Client: Which surface of the target does this minibinder cover?

Consultant: It lies across several strands, an adjoining helix and nearby loops of the endoribonuclease YbeY from Chloroflexota. All structures and outcomes here are computed, not measured.

Client: Here is the target: MSIKVLNHKHEITMTRQQESIIRKAAEYTLYKENSSSKNVHVVITDDEEMQTLNFKFKGENTVTDVLSFNNNTDNEQNWPPNDLEFENILGEVVICLPQVVRQSLNKNVNLSRELALLTIHGILHLLGYDHETQNEEYIMFGKTSNILNKIYPNE

And the starting binder: HLSPAQLRYNRKASEQYAAMAFVYLKAYRETGNPDLKELFRRKLEEFKELIKNAIPVPDDAAIVKELEEEIAQ

In silico complex, binder last:
């Protein structure tokens, strides 16, 4: 598996520890979901880009914390380039770091733990888990909590 | 004349731009929203300009070819 944590915004500072926890969270989630052969890009962005994406994609003119974009489309439109390991790319998880910072402060939780939680959640979305119903939401939060407790035992 | 450090920086940046181009493409294909197609085009053009001044890798040509084929539709 290959987990790339990609930050293209000069204004956004991400520590090596934060990058490492995102990578660990993604790798462990794929492992627990029997998807260790899959590759994922975690793309770090800012408020402006996330708001634009969220508006154009979901019709919501707000900043959000995480969006996921999987390759699981109809096979006739699959994206199979032979380079950059695209054959096994599950998709992209887009995280707005400034929003995650603000919400971790508002919730009084550790930023690295919040980043791990959102990464796990985003990966589960890429794997086809959903939370459109209360039952789906319960299952998905249960999986997220279980994985997060393995990364942050005794929290 | 770009320094080796600038070439390495541009290489790392180019990976991020390619990833965002794929994000915009997938969002466009799911929604049909032409604004997302335009964001895809802009990010692809930025990627193409950036790789001119980055440490070259074989994948660049394949990425450009594939994404340009998607624009042509």
């Amino acid at each position: 598996m290959s987990i790339k944590v990609l930050n293209h915004k000069h204004e956004i500072t991400m520590t090596r520890q934060q990058e490492s926890i995102i990578r660990k969270a993604a790798e462990y989630t794929l492992y627990k979901e029997n998807s260790s052969s899959k590759n994922v890009h975690v793309v770090i962005t800012d408020d402006e880009e996330m708001q634009t994406l969220n508006f154009k994609f979901k019709g919501e003119n707000t900043v959000t914390d995480v969006l996921s974009f999987n390759n699981n489309t109809d096979n006739e439109q699959n994206w199979p380039p032979n380079d950059l390991e695209f054959e096994n790319i599950l998709g992209e998880v887009v995280i707005c770091l400034p929003q995650v910072v603000r919400q971790s402060l508002n919730k009084n939780v550790n930023l690295s733990r919040e980043l791990a939680l959102l990464t796990i959640h985003g990966i589960l979305h890429l794997l086809g888990y959903d939370h459109e119903t209360q039952n789906e939401e319960y299952i998905m939060f249960g999986k997220t909590s279980n994985i997060l407790n393995k990364i942050y035992p005794n929290e | 004349h770009l320094s080796p450090a600038q070439l390495r920086y541009n290489r790392k940046a180019s990976e991020q731009y390619a990833a965002m181009a794929f994000v915009y493409l997938k969002a466009y294909r799911e929604t049909g929203n032409p604004d997302l197609k335009e964001l895809f085009r802009r990010k692809l053009e930025e990627f193409k300009e950036l790789i001119k001044n980055a440490i070259p890798v074989p994948d660049d040509a394949a990425i450009v070819k594939e994404l340009e084929e998607e624009i042509a539709q």

What does the substitution Leu36Met do?

Consultant: Predicted affinity stays about the same. Leucine, in the binder's second helix, rests against target Lys56, whereas methionine meets target Leu6 in a different binding pose. That rearrangement brings no advantage, so the starting sequence remains the working design.

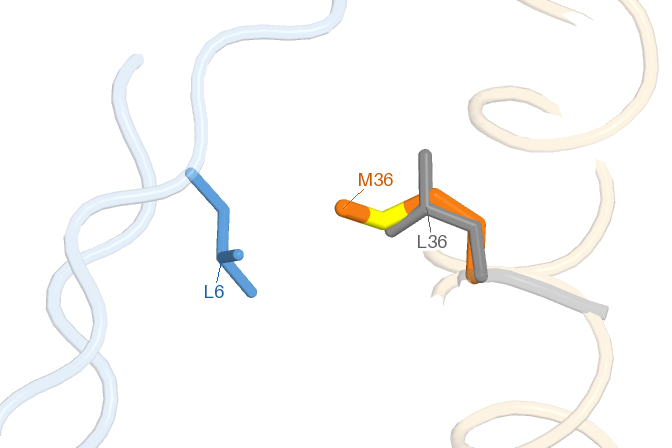
Leu36Met near target Leu6, with the old binder overlaid on the new pose; the old side chain is gray, the new one orange and target residues blue. Dashes in these pictures mark polar contacts in a single prediction; some don't hold up in repeat predictions, and the text doesn't count them.

Client: What about Met20Leu, in the first helix?

Consultant: Predicted affinity increases greatly, and Leu20 joins the working design. Both side chains sit against target Val43 and Glu49, while binder Tyr17 loses its contact with target His8, so the contacts alone don't explain the gain. Perhaps the less flexible leucine fills the space at a lower cost in ordering.

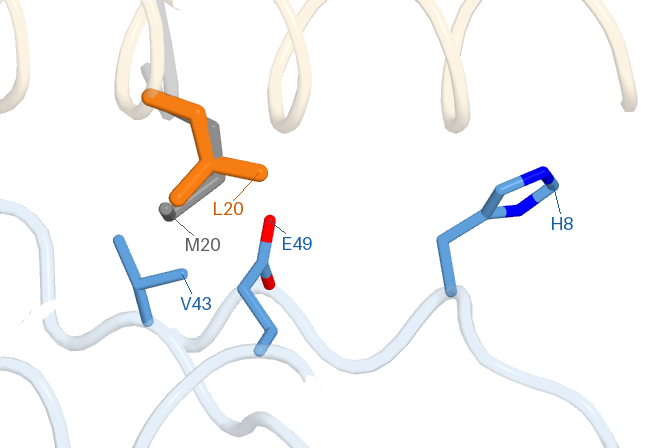
Met20Leu beside target His8, Val43 and Glu49.

Client: How does Asn33Tyr fare?

Consultant: It is far less likely to bind, by the model. Asn33, in a binder loop, hydrogen bonds to the backbone of target Lys56. The variant cannot be placed reliably, so I can only infer that the bulky ring disrupts this short polar link.

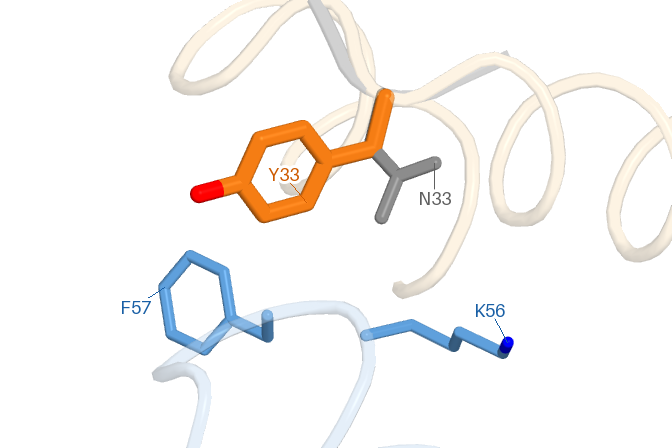
Asn33Tyr overlaid on the earlier pose, with target Lys56 and Phe57.

Client: And Asp59His, in the third helix?

Consultant: It is predicted to be harmless, but no improvement, so Asp59 stays. Aspartate lies near the similarly charged target Glu85, while histidine finds no lasting partner. Any relief from repulsion may be small, or offset as contacts rearrange elsewhere.

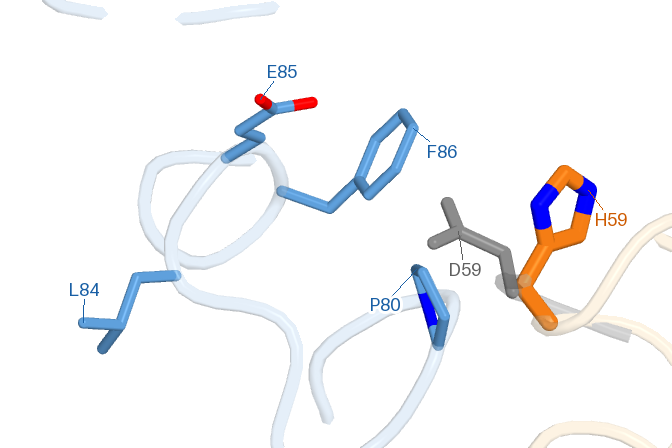
Asp59His with target Pro80, Leu84, Glu85 and Phe86.

Client: What happens with Gln16Asn?

Consultant: The modelled interaction gets much weaker. From the first helix, glutamine touches target Leu6, His8 and Val43 and hydrogen bonds to the backbone of His8 and Ile44. Asparagine, one carbon shorter, bonds to Leu6 and His8 but misses Val43 and Ile44, suggesting that reach matters. Binder Glu15 also loses its salt bridge to target Lys4.

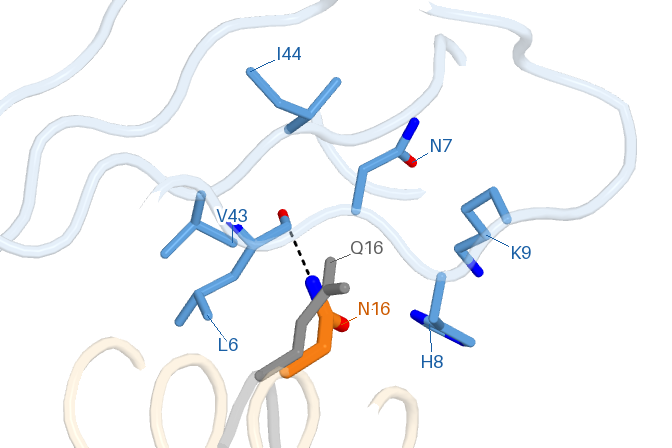
Gln16Asn among target Leu6, His8, Val43 and Ile44.

Client: What does the round with Leu20Tyr show?

Consultant: It scores far below the working design. Tyrosine retains leucine's contacts with target Val43 and Glu49 and adds packing and a hydrogen bond to His8, which binder Tyr9 no longer touches. The ring may be too large for this spot: an extra bond need not mean a better fit.

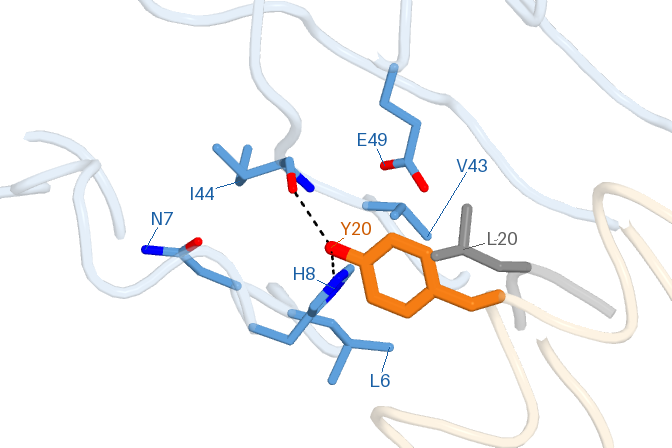
Leu20Tyr with target His8, Val43 and Glu49.

Client: And Ala19Lys, next door?

Consultant: Predicted affinity decreases sharply. Alanine only grazes target Leu6, His41, Val43 and Glu92, and the lysine variant has no dependable pose. There is probably too little room over these strands for a long, charged side chain, even with a glutamate nearby.

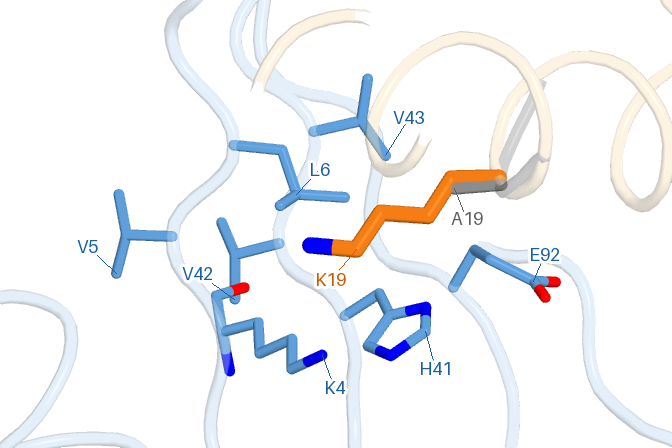
Ala19Lys overlaid on the earlier pose, with target Leu6, His41, Val43 and Glu92.

Client: How about Ala27Ile, further along that helix?

Consultant: It is predicted to be very harmful. Alanine nestles against target Phe57, whereas isoleucine ends up at target His8 and Glu49, with the binder docked differently. Its branched bulk likely prevents the original close approach.

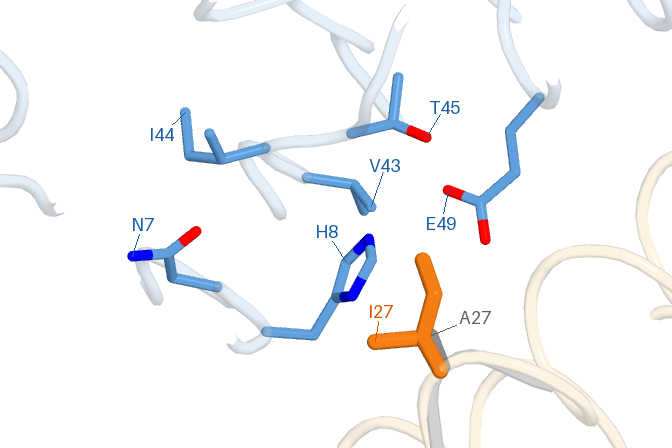
Ala27Ile near target His8 and Glu49, with the old binder overlaid on the new pose.

Client: What does Glu15Tyr do?

Consultant: The modelled interaction becomes far weaker. This first-helix position trades its salt bridge with target Lys4 for packing against target Phe86. Other contacts form at target Trp79 and Leu84, but apparently cannot replace the charge pair.

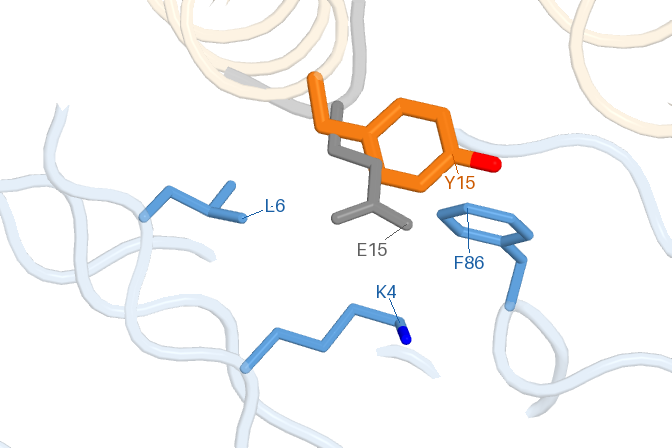
Glu15Tyr with target Lys4, Leu6 and Phe86.

Client: And Glu15Gln?

Consultant: By the model, this variant is much less likely to bind. Its placement is uncertain, leaving no new contacts to interpret. Glutamine is about glutamate's size but cannot form a salt bridge with target Lys4, which suggests the charge matters.

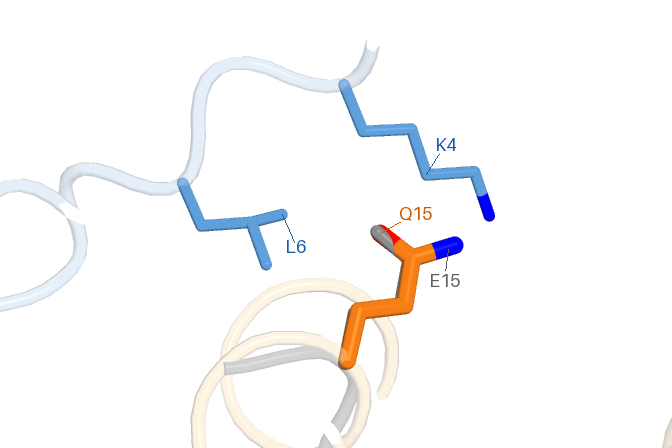
Glu15Gln overlaid on the earlier pose, with target Lys4 and Leu6.

Client: What about Glu15Asp?

Consultant: Predicted affinity decreases, though less severely. Aspartate keeps the charge but only brushes target Lys4 and Leu6, without the salt bridge. Together, these rounds suggest a need for both negative charge and length, and Glu15 stays.

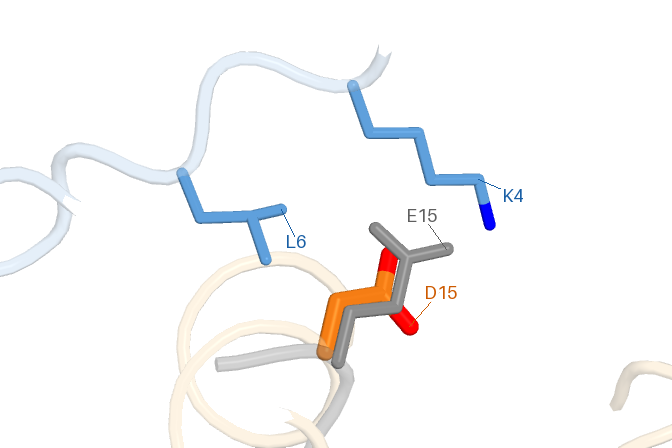
Glu15Asp beside target Lys4 and Leu6.

Client: How does Glu66Phe fare, in the third helix?

Consultant: The modelled interaction gets stronger, and Phe66 enters the working design. Glutamate lies against target Phe86, while phenylalanine settles on Trp79 and Pro81 in a target loop. Those rings offer a largely nonpolar surface, which plausibly suits an aromatic side chain better than a carboxylate.

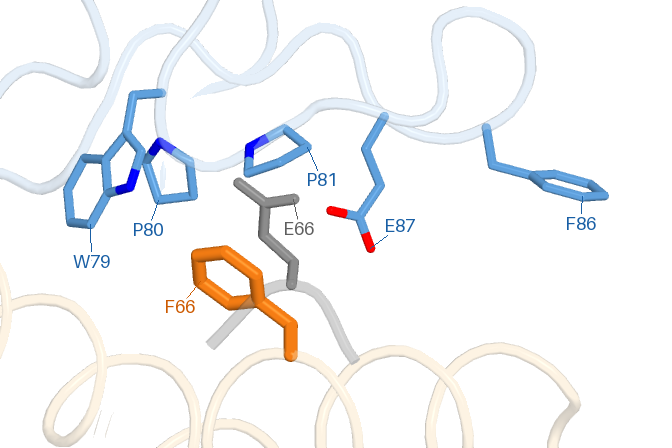
Glu66Phe with target Trp79, Pro81 and Phe86.

Client: What follows from Glu30Lys?

Consultant: A large decrease in predicted affinity. Glutamate, late in the first helix, leans on target Phe57, but lysine holds no stable contact. The binder shifts, separating its Glu15 from target Lys4 and its Leu20 and Lys43 from target Glu49. Why the charge reversal moves it is unclear from the contacts.

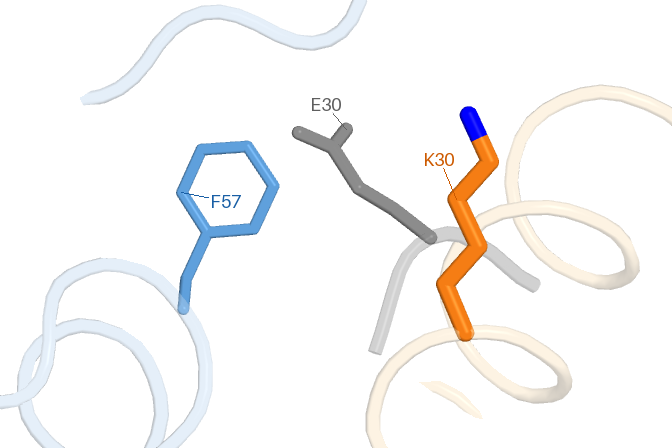
Glu30Lys near target Phe57.

Client: And the round with Gln16Tyr?

Consultant: It scores about level with the working design, which keeps Gln16. Tyrosine gives up glutamine's backbone hydrogen bonds but still covers target Leu6, His8 and Val43, and adds Lys9. Binder Tyr24 also gains packing against target Glu49. Unlike asparagine, tyrosine spans the patch, so packing may compensate for the lost bonds.

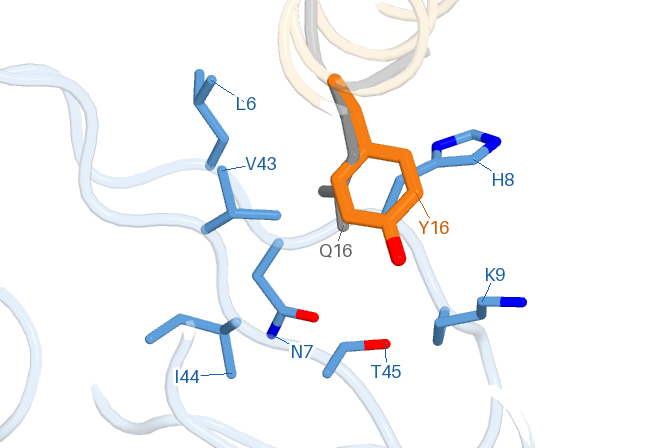
Gln16Tyr among target Leu6, His8, Lys9 and Val43.

Client: What does Leu36Met do in the current working design?

Consultant: Here it is predicted to be harmful. Methionine touches target Lys56 just as leucine does, but binder Val23 loses target Val94, and binder Lys43 loses its salt bridge to target Glu49. The same substitution is neutral in the starting binder, so its effect seems to depend on the surrounding sequence.

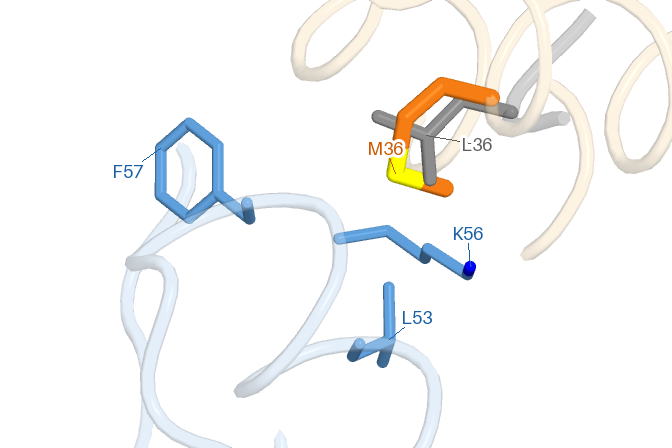
Leu36Met with target Leu53, Lys56 and Phe57.

Client: What about Lys43Ala, in the second helix?

Consultant: Predicted affinity is essentially unchanged, and Lys43 stays. Alanine drops the salt bridge to target Glu49 and has no steady partner, while binder Tyr9 and Gln16 gain hydrogen bonds to the backbone of target His8 and Lys9, respectively. The bridge may contribute little, or those bonds may make up for it.

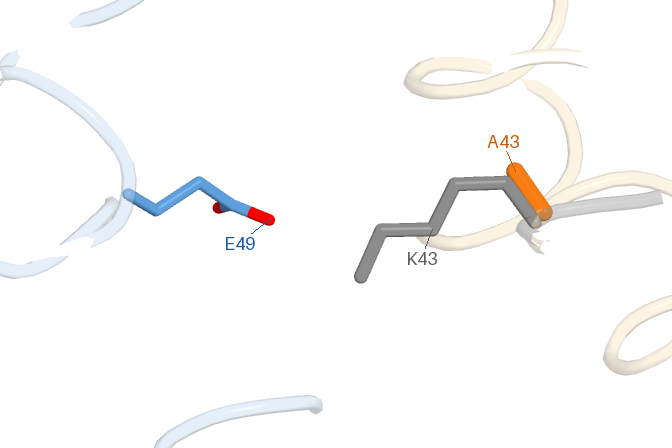
Lys43Ala near target Glu49.

Client: And Phe22Tyr?

Consultant: It scores below the working design. Phenylalanine, in the first helix, only skims target Glu92, whereas tyrosine rests against target Trp79. That contact doesn't explain the decline, though partly burying a hydroxyl could carry a cost.

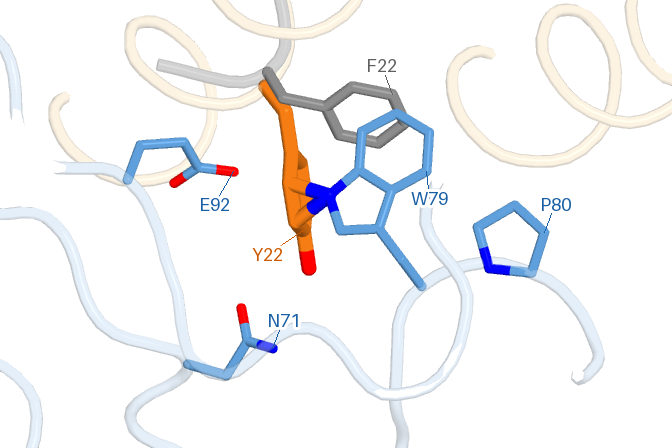
Phe22Tyr with target Asn71, Trp79, Pro80 and Glu92.

Client: Which design comes out best overall?

Consultant: The one carrying Met20Leu and Glu66Phe, which scores far above the start and has a confidently predicted interface: HLSPAQLRYNRKASEQYAALAFVYLKAYRETGNPDLKELFRRKLEEFKELIKNAIPVPDDAAIVKFLEEEIAQ

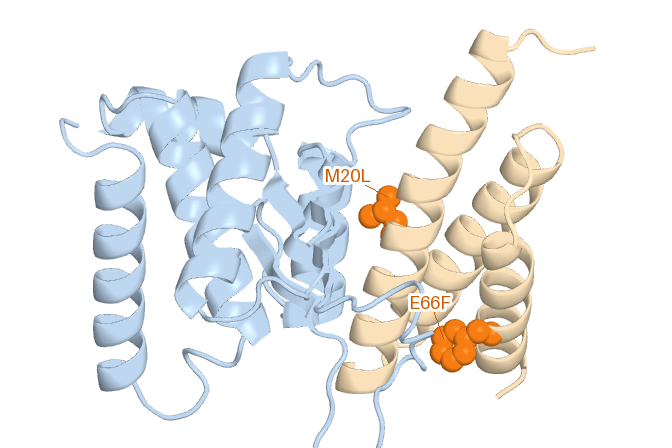
The final complex, with the target pale blue, the binder pale orange and the Met20Leu and Glu66Phe side chains as orange spheres.

Client: So what does this target want from a binder?

Consultant: The predictions favor a closely fitting first helix with modestly sized nonpolar side chains: Leu20 against target Val43 and Glu49, Val23 against target Leu53, Phe69 and Val94, and small alanines at 19 and 27. From the third helix, they favor an aromatic Phe66 over target Trp79 and Pro81.

Around that core, they favor polar residues of suitable length. Binder Glu15 reaches target Lys4, Asn33 bonds to the backbone of target Lys56, and glutamine or tyrosine at 16 stretches to target Val43. Binder Lys26 and Asp35 pair with target Glu92 and Lys56, though, like Val23, they are never varied.

They disfavor bulk at binder positions 19, 27 and 33, tyrosine at 20 or 22, shortening at 15 or 16, loss of charge at 15 and lysine at 30. Once Leu20 and Phe66 are in place, they also favor keeping leucine over methionine at 36.